The target, an OmpA family protein: MMRRNLLMVVAGMAVSFSVLGCSNNIETENALLKTENGELRTQYKEATSALQAADDDLSRTRGDLRNEQDRSEALQTALDTRPETINVFENIAGVDVELRDKNLALTVASDLLFNSGSATLKNSAKGTLSNVASALNSTYPNQSIVIMGYTDTDKITKSKFKSNWHLAFDRAWSVRDFLVSKGVNKERIAIESWGPTKPLATKAASRRVDIVVVDD

The starting design, a 90-residue minibinder: SGVFSIDVENDSTGSDPDLPGPLTLWSSKDSPDIDNFSIRFEPLKKGDYTVTVRNANGDEESKTVPAKAREKVTVTFELTKDFLDAGSDN

A model of the two together, with the target as the first chain:
């Protein structure tokens, strides 16, 4: 009958309306939760990416550290079995010897080589430099040599030199010229003046000439 | 004295500049009587830089090179044995 069908339709609509009313609150909560879920997913993705980047950096740093430790151990072993040829330079009075990344480096205080404000070699320095030349020619006959001049940071006030660069240059040149006079091939030698840019702990230590044998 | 010397000046200031890095010199043989001397530096400031080479006798050769700031520049001199030996006891 028409009224029974209408009541069932109305009851169905009332149930549907109650379900729709609950469904509207649930749809609103679902929309808010989806937005929060999306934001949380973005935050987790960003945090995970940042964590991965940090882990990659840590892995790289640990690898670099391990490589450096291995290199340090190899250098220590090389020092323990160091060729007798390095001892030749260590026996030269007034010459400090070290290895800089496998390159032999000889350091001579400028006060041993020159008077204050001068680039003319002292006669007393010529014996030391003759021994250096002889050892360089016998031990490293074909390697490139770089002679580096350094000063302290004090301004030049008592000499003819225009700057510490010029003083350091002329000092390195005087050493080069002497080594050439003792048979070191001039084409093996380059000169660098660093002037006052590489000071050491004391002014006296800063005033120096380095002679570096570059391993080809 | 009798020392061979090198001078590097910035033409625009006329003063001796503090260089940020090394002033480098090397030589090579060009012929039996000629050596090439190359001077390299990296000036902090843009300008015209005059490089002067002096022998022990006081004779000079000069070249002027333009440089941009922090540009490594190289100047090469062809120097004769006579120039290099002038005024030297060696």
């Amino acid at each position: 009958m028409m009224r029974r069908n209408l009541l069932m339709v109305v009851a169905g609509m009332a149930v549907s309306f109650s379900v729709l009313g609950c469904s509207n609150n649930i749809e609103t909560e679902n929309a808010l939760l989806k937005t929060e879920n999306g934001e949380l997913r973005t935050q987790y993705k960003e945090a995970t990416s940042a964590l991965q980047a940090a882990d990659d950096d840590l892995s790289r740093t640990r690898g670099d550290l391990r490589n450096e430790q291995d290199r340090s151990e190899a250098l220590q072993t090389a020092l323990d079995t160091r060729p007798e040829t390095i001892n030749v330079f260590e026996n030269i009075a007034g010459v400090d010897v070290e290895l800089r990344d496998k390159n032999l480096a000889l350091t001579v205080a400028s006060d041993l080589l020159f008077n204050s404000g001068s680039a003319t070699l002292k006669n007393s320095a010529k014996g030391t430099l003759s021994n250096v030349a002889s050892a360089l020619n016998s031990t490293y006959p074909n390697q490139s040599i770089v002679i580096m001049g350094y000063t302290d940071t004090d301004k030049i006030t008592k000499s003819k030199f225009k700057s510490n660069w010029h003083l350091a240059f002329d000092r390195a040149w005087s050493v080069r010229d002497f080594l050439v006079s003792k048979g070191v091939n001039k084409e093996r030698i380059a000169i660098e003046s660093w002037g006052p840019t590489k000071p050491l702990a004391t002014k006296a230590a800063s005033r120096r000439v380095d002679i570096v044998v570059v391993d080809d | 004295s009798g020392v061979f010397s090198i001078d590097v000046e910035n033409d625009s200031t006329g003063s001796d500049p503090d260089l940020p890095g090394p002033l480098t010199l090397w030589s090579s043989k060009d012929s039996p009587d000629i050596d090439n001397f190359s001077i390299r530096f990296e000036p902090l400031k843009k300008g015209d830089y005059t490089v002067t080479v002096r022998n022990a006798n006081g004779d000079e050769e000069s070249k002027t090179v333009p440089a941009k700031a922090r540009e490594k520049v190289t100047v090469t001199f062809e120097l004769t044995k006579d120039f290099l030996d002038a005024g030297s006891d060696n």

The site combined a helical face, bearing target Trp165, His166, Phe169 and Trp173, with a strand running from Ile189 to Ser193. The binder's second strand paired with that target strand, while its hydrophobic side chains lay against the helix. Around them, binder Asp7 and Glu9 formed salt bridges with target Lys162, and binder Asp35 with target Lys186. Every structure and binding outcome described here was computed, not measured.

Each variant was made from, and compared with, the best design so far, called the reference. Replacements were always in the binder.

The first variant combined Ser27 to Pro with Lys29 to Ser, both in the second strand. Ser27 had grazed target Arg176, Lys186 and Glu187, while Lys29 sat near the like charge of Lys186 and made a backbone hydrogen bond to Glu187. Predicted affinity fell sharply. Pro27 rested against target Ile189, but Ser29 lacked the hydrogen bond. That loss, or proline's poor fit in a strand, may have been responsible.

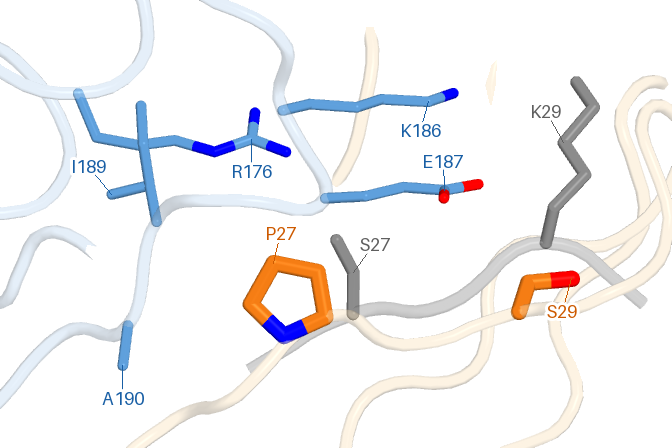
Ser27 to Pro and Lys29 to Ser near target Arg176, Lys186, Glu187, Ile189 and Ala190, with old side chains gray, new ones orange and target residues blue. The close-ups each come from a single predicted structure, whose polar contacts are dashed; only those that persist from model to model count as bonds in the text.

Leu23 to Ile changed a strand residue that contacted target Phe169 and shared a backbone hydrogen bond with Ser193. The replacement was predicted to be neutral and was not kept. Ile23 preserved the bond and leaned on target Trp165 instead, suggesting that either aliphatic shape could find an aromatic partner here.

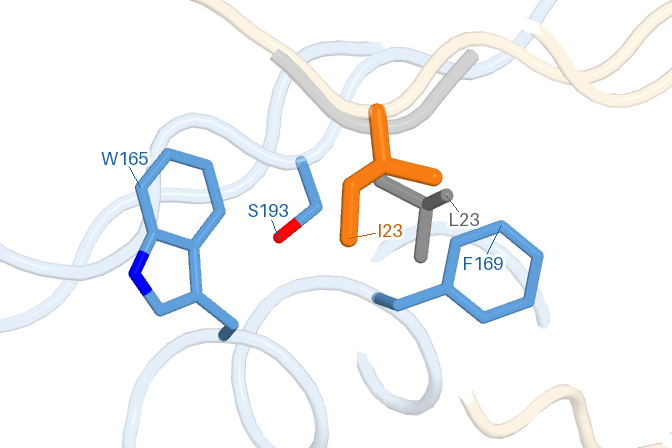
Leu23 to Ile, with target Trp165, Phe169 and Ser193.

Leu25 to Glu altered the strand residue that lay against target Phe169 and Trp173 and paired with the backbone of Ile191. This variant was expected to be a much weaker binder. It could not be placed reliably on the target, plausibly because burying a carboxylate against two aromatic rings carries a high desolvation cost.

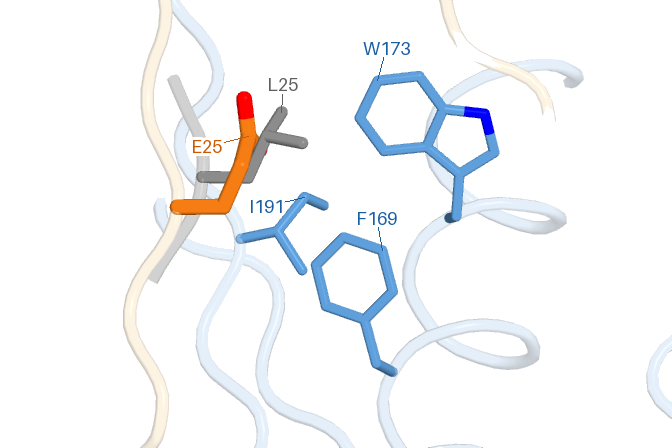
Leu25 to Glu, with target Phe169, Trp173 and Ile191.

Leu25 to Ile, at the same aromatic contact, came with Ser31 to Asp, where the serine had no stable target partner. The pair greatly underperformed in silico, and no dependable binding arrangement emerged. Position 25 may have required leucine's shape as well as its hydrophobicity, although the added charge could also have mattered.

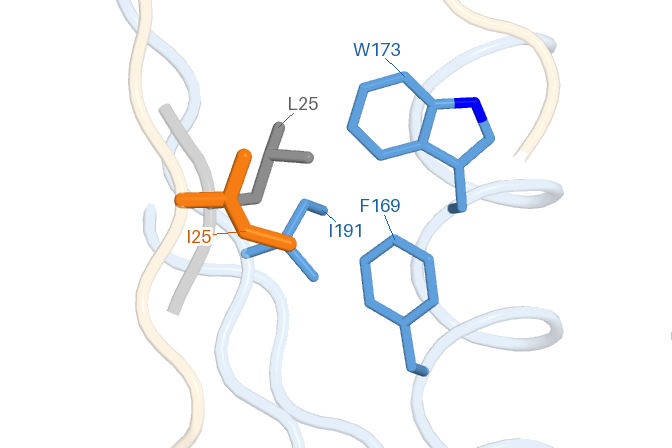
Leu25 to Ile, with target Phe169, Trp173 and Ile191.

Gly21 to Phe was paired with Ser27 to Thr. The loop glycine had brushed target Trp165, Ser193 and Trp194, and Ser27 had lightly touched the charged patch around target Arg176. Predicted affinity dropped steeply, and the binder's placement became uncertain. The loop may have needed glycine's flexibility, or threonine may have crowded position 27.

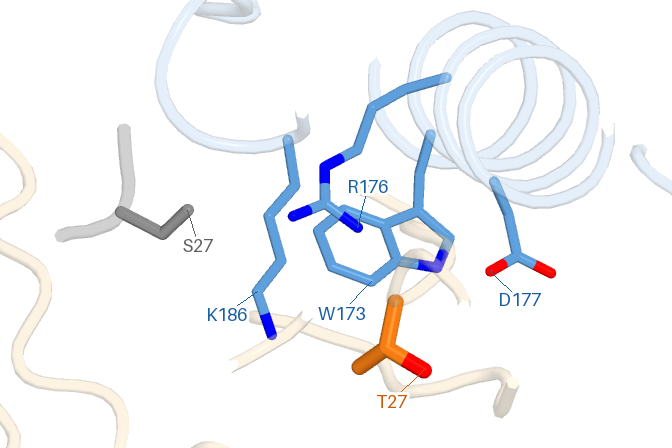
Ser27 to Thr, with the variant laid onto the earlier design's pose, beside target Trp173, Arg176, Asp177 and Lys186.

Pro22 to Met replaced the loop residue just before the second strand, which nestled against target Glu192 and Trp194. It was predicted to be strongly deleterious. No reliable complex was obtained; proline's ring may have held the backbone in the shape needed for strand pairing.

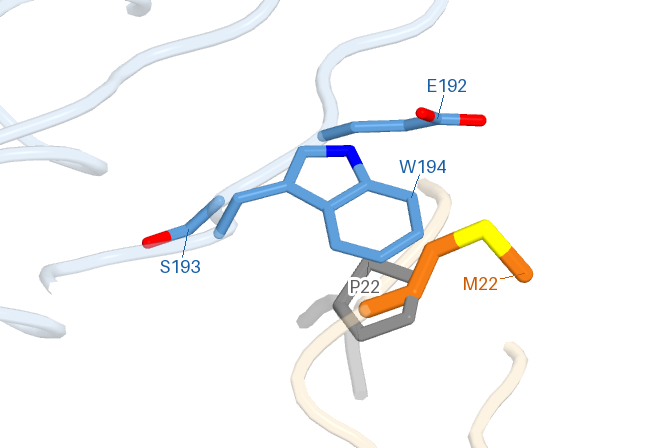
Pro22 to Met, with target Glu192, Ser193 and Trp194.

Gly2 to Ser and Asp16 to Met changed two loop positions. Gly2 had made no lasting contact, and Asp16 had rested on target Ser163. Predicted affinity rose greatly, and this variant became the reference, carrying both replacements forward. Ser2 only skimmed target Trp173, whereas Met16 settled against Trp165 and His166. A flexible, nonpolar side chain covering those rings seemed the likelier explanation, but neither replacement was tested alone.

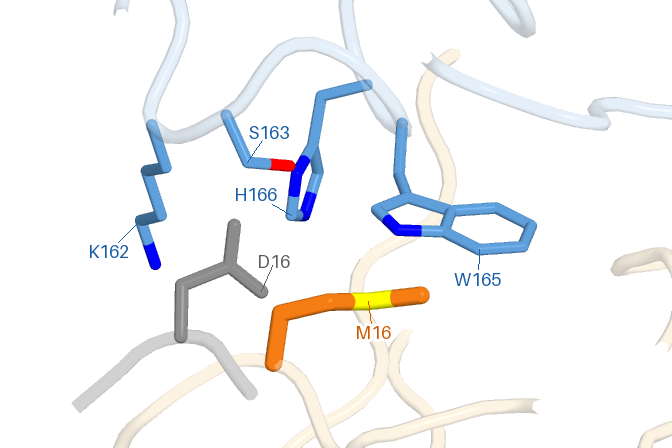
Asp16 to Met, with target Lys162, Ser163, Trp165 and His166.

Phe4 to Met and Leu19 to Trp altered loop residues that touched target Trp173 and Trp165, respectively. The variant underperformed the reference in silico. Both new residues kept those partners; elsewhere, binder Ser27 gained a hydrogen bond to target Arg176, and binder Asp7 stopped packing against target Lys162. These contacts did not clearly explain the decline.

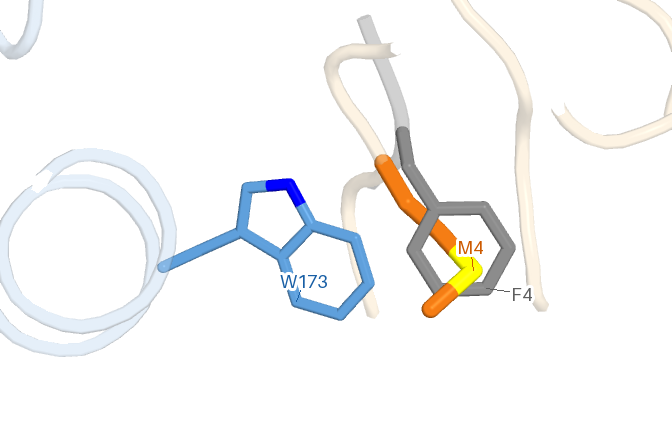
Phe4 to Met, with target Trp173.

Ser27 to Arg was tried alone, at the serine's light contact with target Arg176, Lys186 and Glu187. The result was expected to be a far weaker binder. Arg27 pressed against Lys186, close to its positive charge and that of Arg176, and binder Lys29 lost its backbone hydrogen bond to Glu187. Repulsion probably contributed. Together with the proline and threonine variants, this suggested that small, uncharged serine suited the position.

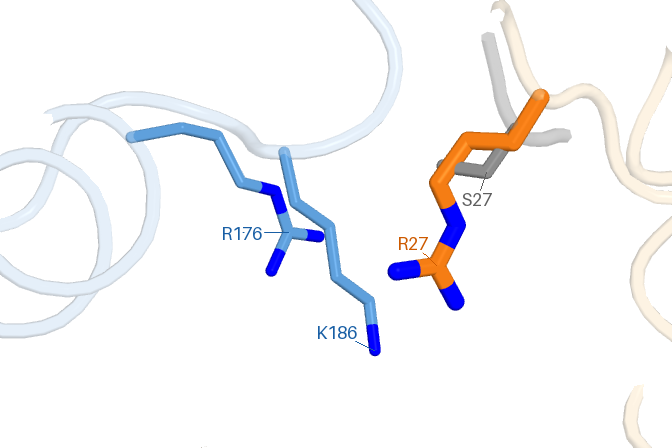
Ser27 to Arg, with target Arg176 and Lys186.

Ser2 to Glu added a charge where serine had just reached target Trp173. Predicted affinity was essentially unchanged, so Ser2 stayed. Glu2 formed salt bridges with target Arg176 and Lys186 and backbone hydrogen bonds to Trp173 and Asp177, while binder Leu25 lost its packing against target Ile191. The cost of desolvating charges and ordering a chain end may have offset the new bonds.

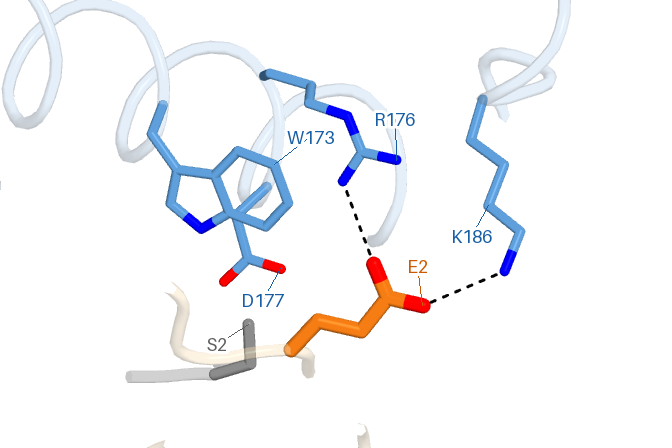
Ser2 to Glu, with target Trp173, Arg176, Asp177 and Lys186.

Phe4 to Tyr came with Pro22 to Ile. Phe4 had lain against target Trp173, and Pro22 against target Glu192 and Trp194. Together the replacements were predicted to be highly deleterious. Tyr4 had no stable contact, binder Val3 took over at Trp173, and Ile22 retained only Trp194. Binder Met16 also came away from target Trp165 and His166. Either the added hydroxyl or the missing proline could have shifted the loops.

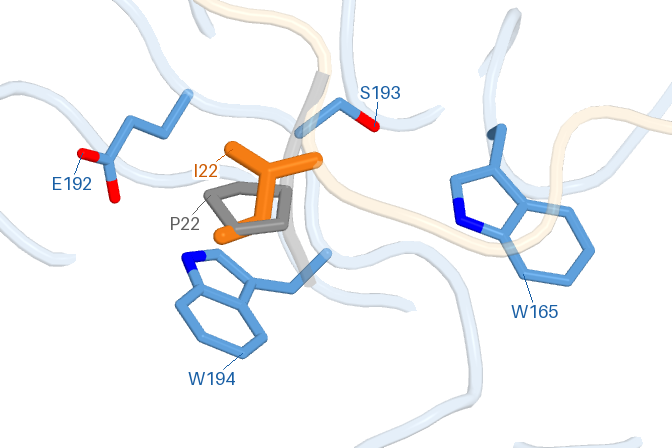
Pro22 to Ile, with target Trp165, Glu192, Ser193 and Trp194.

Thr24 to Phe enlarged a strand residue that sat against target Glu192. A large fall in predicted affinity followed. Phe24 reached both Glu192 and target Ala190, but binder Leu25 no longer packed against target Ile191. The bulky ring may have disturbed the fit between the strands, though the same lost contact had been tolerated with Glu2.

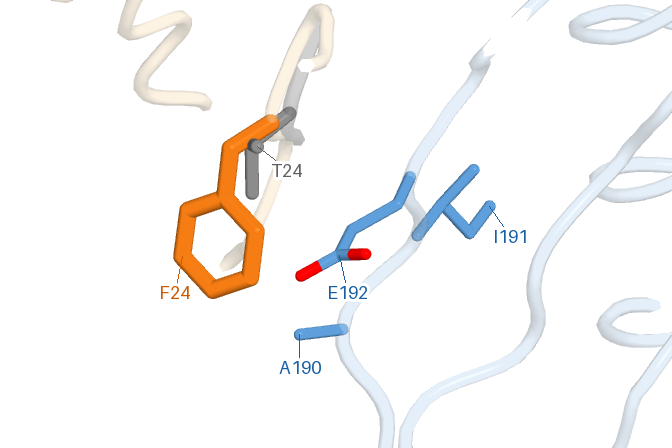
Thr24 to Phe, with target Ala190, Ile191 and Glu192.

Pro22 to Trp put a large aromatic residue at proline's contact with target Glu192 and Trp194. In silico, it underperformed by a wide margin. Trp22 kept only Trp194, and binder Asp7 and Leu25 lost their packing against target Lys162 and Ile191, respectively. Considered alongside methionine and isoleucine, this implied that hydrophobic bulk could not substitute for proline's compact, constrained ring.

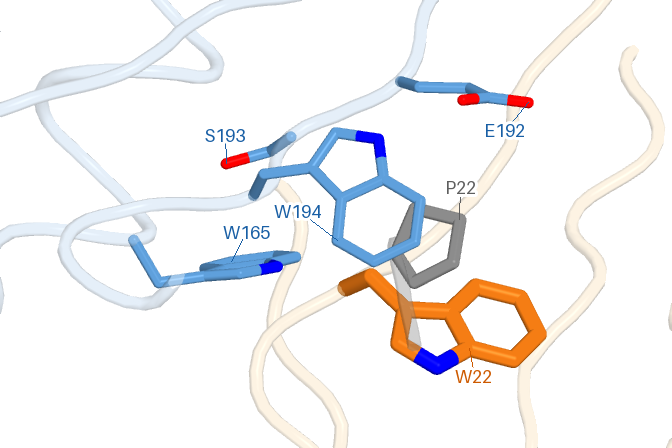
Pro22 to Trp, with target Trp165, Glu192, Ser193 and Trp194.

Phe37 to Tyr added a hydroxyl to a third-strand residue that met target Trp173. The predicted effect was neutral, and the reference stood. Tyr37 maintained that contact, so the ring was probably what mattered. Binder Asp7 and Leu25 lost the same packing as in the preceding variant, suggesting that those losses alone were not decisive.

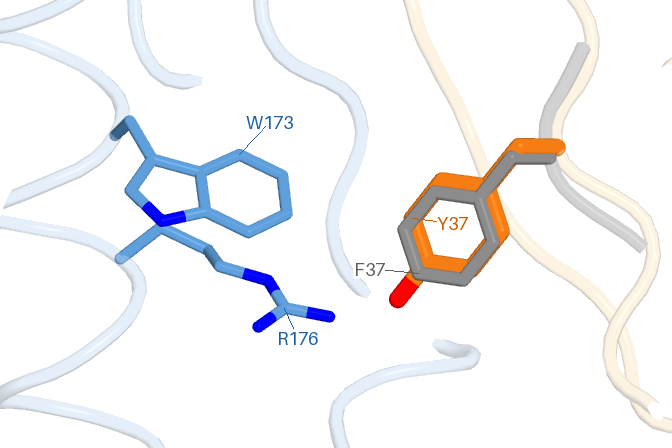
Phe37 to Tyr, with target Trp173 and Arg176.

Phe4 to Ile exchanged the ring lying on target Trp173 for a branched aliphatic side chain. The variant was expected to be a stronger binder and became the reference. Ile4 still contacted Trp173, and binder Ser2 gained a backbone hydrogen bond to it. Binder Leu23 now met target Trp165, and binder Ser27 hydrogen-bonded to target Arg176, although the packing of binder Asp7 against target Lys162 was lost. Compact isoleucine may have let neighboring residues settle better; the methionine and tyrosine variants offered no clean comparison because each carried a second replacement.

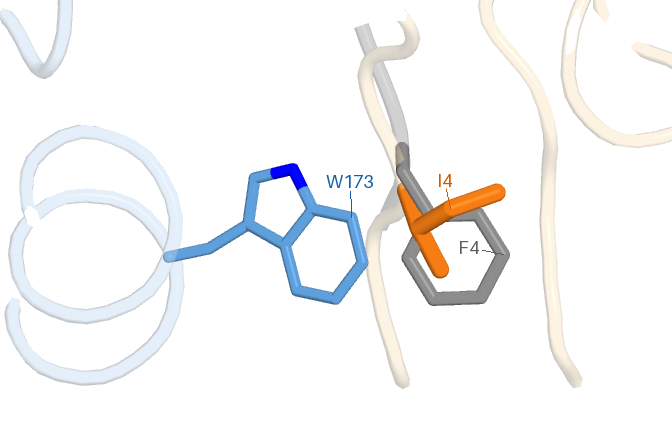
Phe4 to Ile beside target Trp173, with the old binder laid onto the new pose.

The best design overall carried Gly2 to Ser, Phe4 to Ile and Asp16 to Met. It far outperformed the starting design in silico, and its interface was predicted with confidence.

Its sequence: SSVISIDVENDSTGSMPDLPGPLTLWSSKDSPDIDNFSIRFEPLKKGDYTVTVRNANGDEESKTVPAKAREKVTVTFELTKDFLDAGSDN

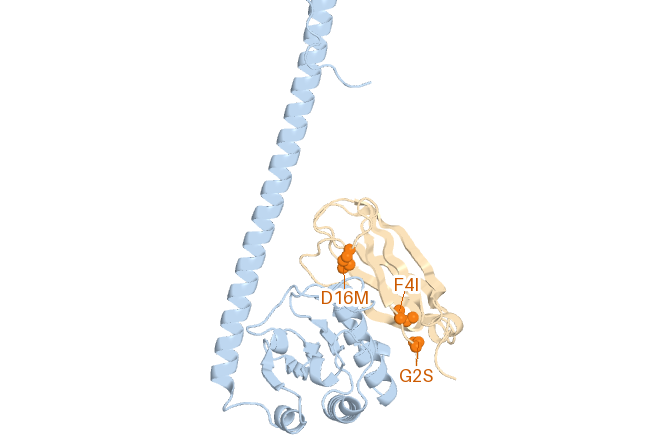
The whole final complex, with the target pale blue, the binder pale orange and side chains that differ from the start as orange spheres.

Against this target, the predictions favored a binder that paired with the target strand and covered the aromatic helix with nonpolar side chains. Binder Leu23 and Leu25 did both jobs, with isoleucine tolerated at 23, while Pro22 and Thr24 fitted against target Glu192. Target Trp173 was best served by isoleucine at binder position 4, alongside phenylalanine or tyrosine at 37. Binder Ile6 covered target Phe169, and binder Leu19 and Met16, the latter introduced together with Ser2, covered target Trp165. At the rim, acidic binder residues 7, 9 and 35 met the target's lysines, but extra salt bridges from position 2 brought no predicted gain. The predictions argued against replacing Pro22, or placing a bulky ring at 24, a negative charge at 25 or a large positive side chain at 27.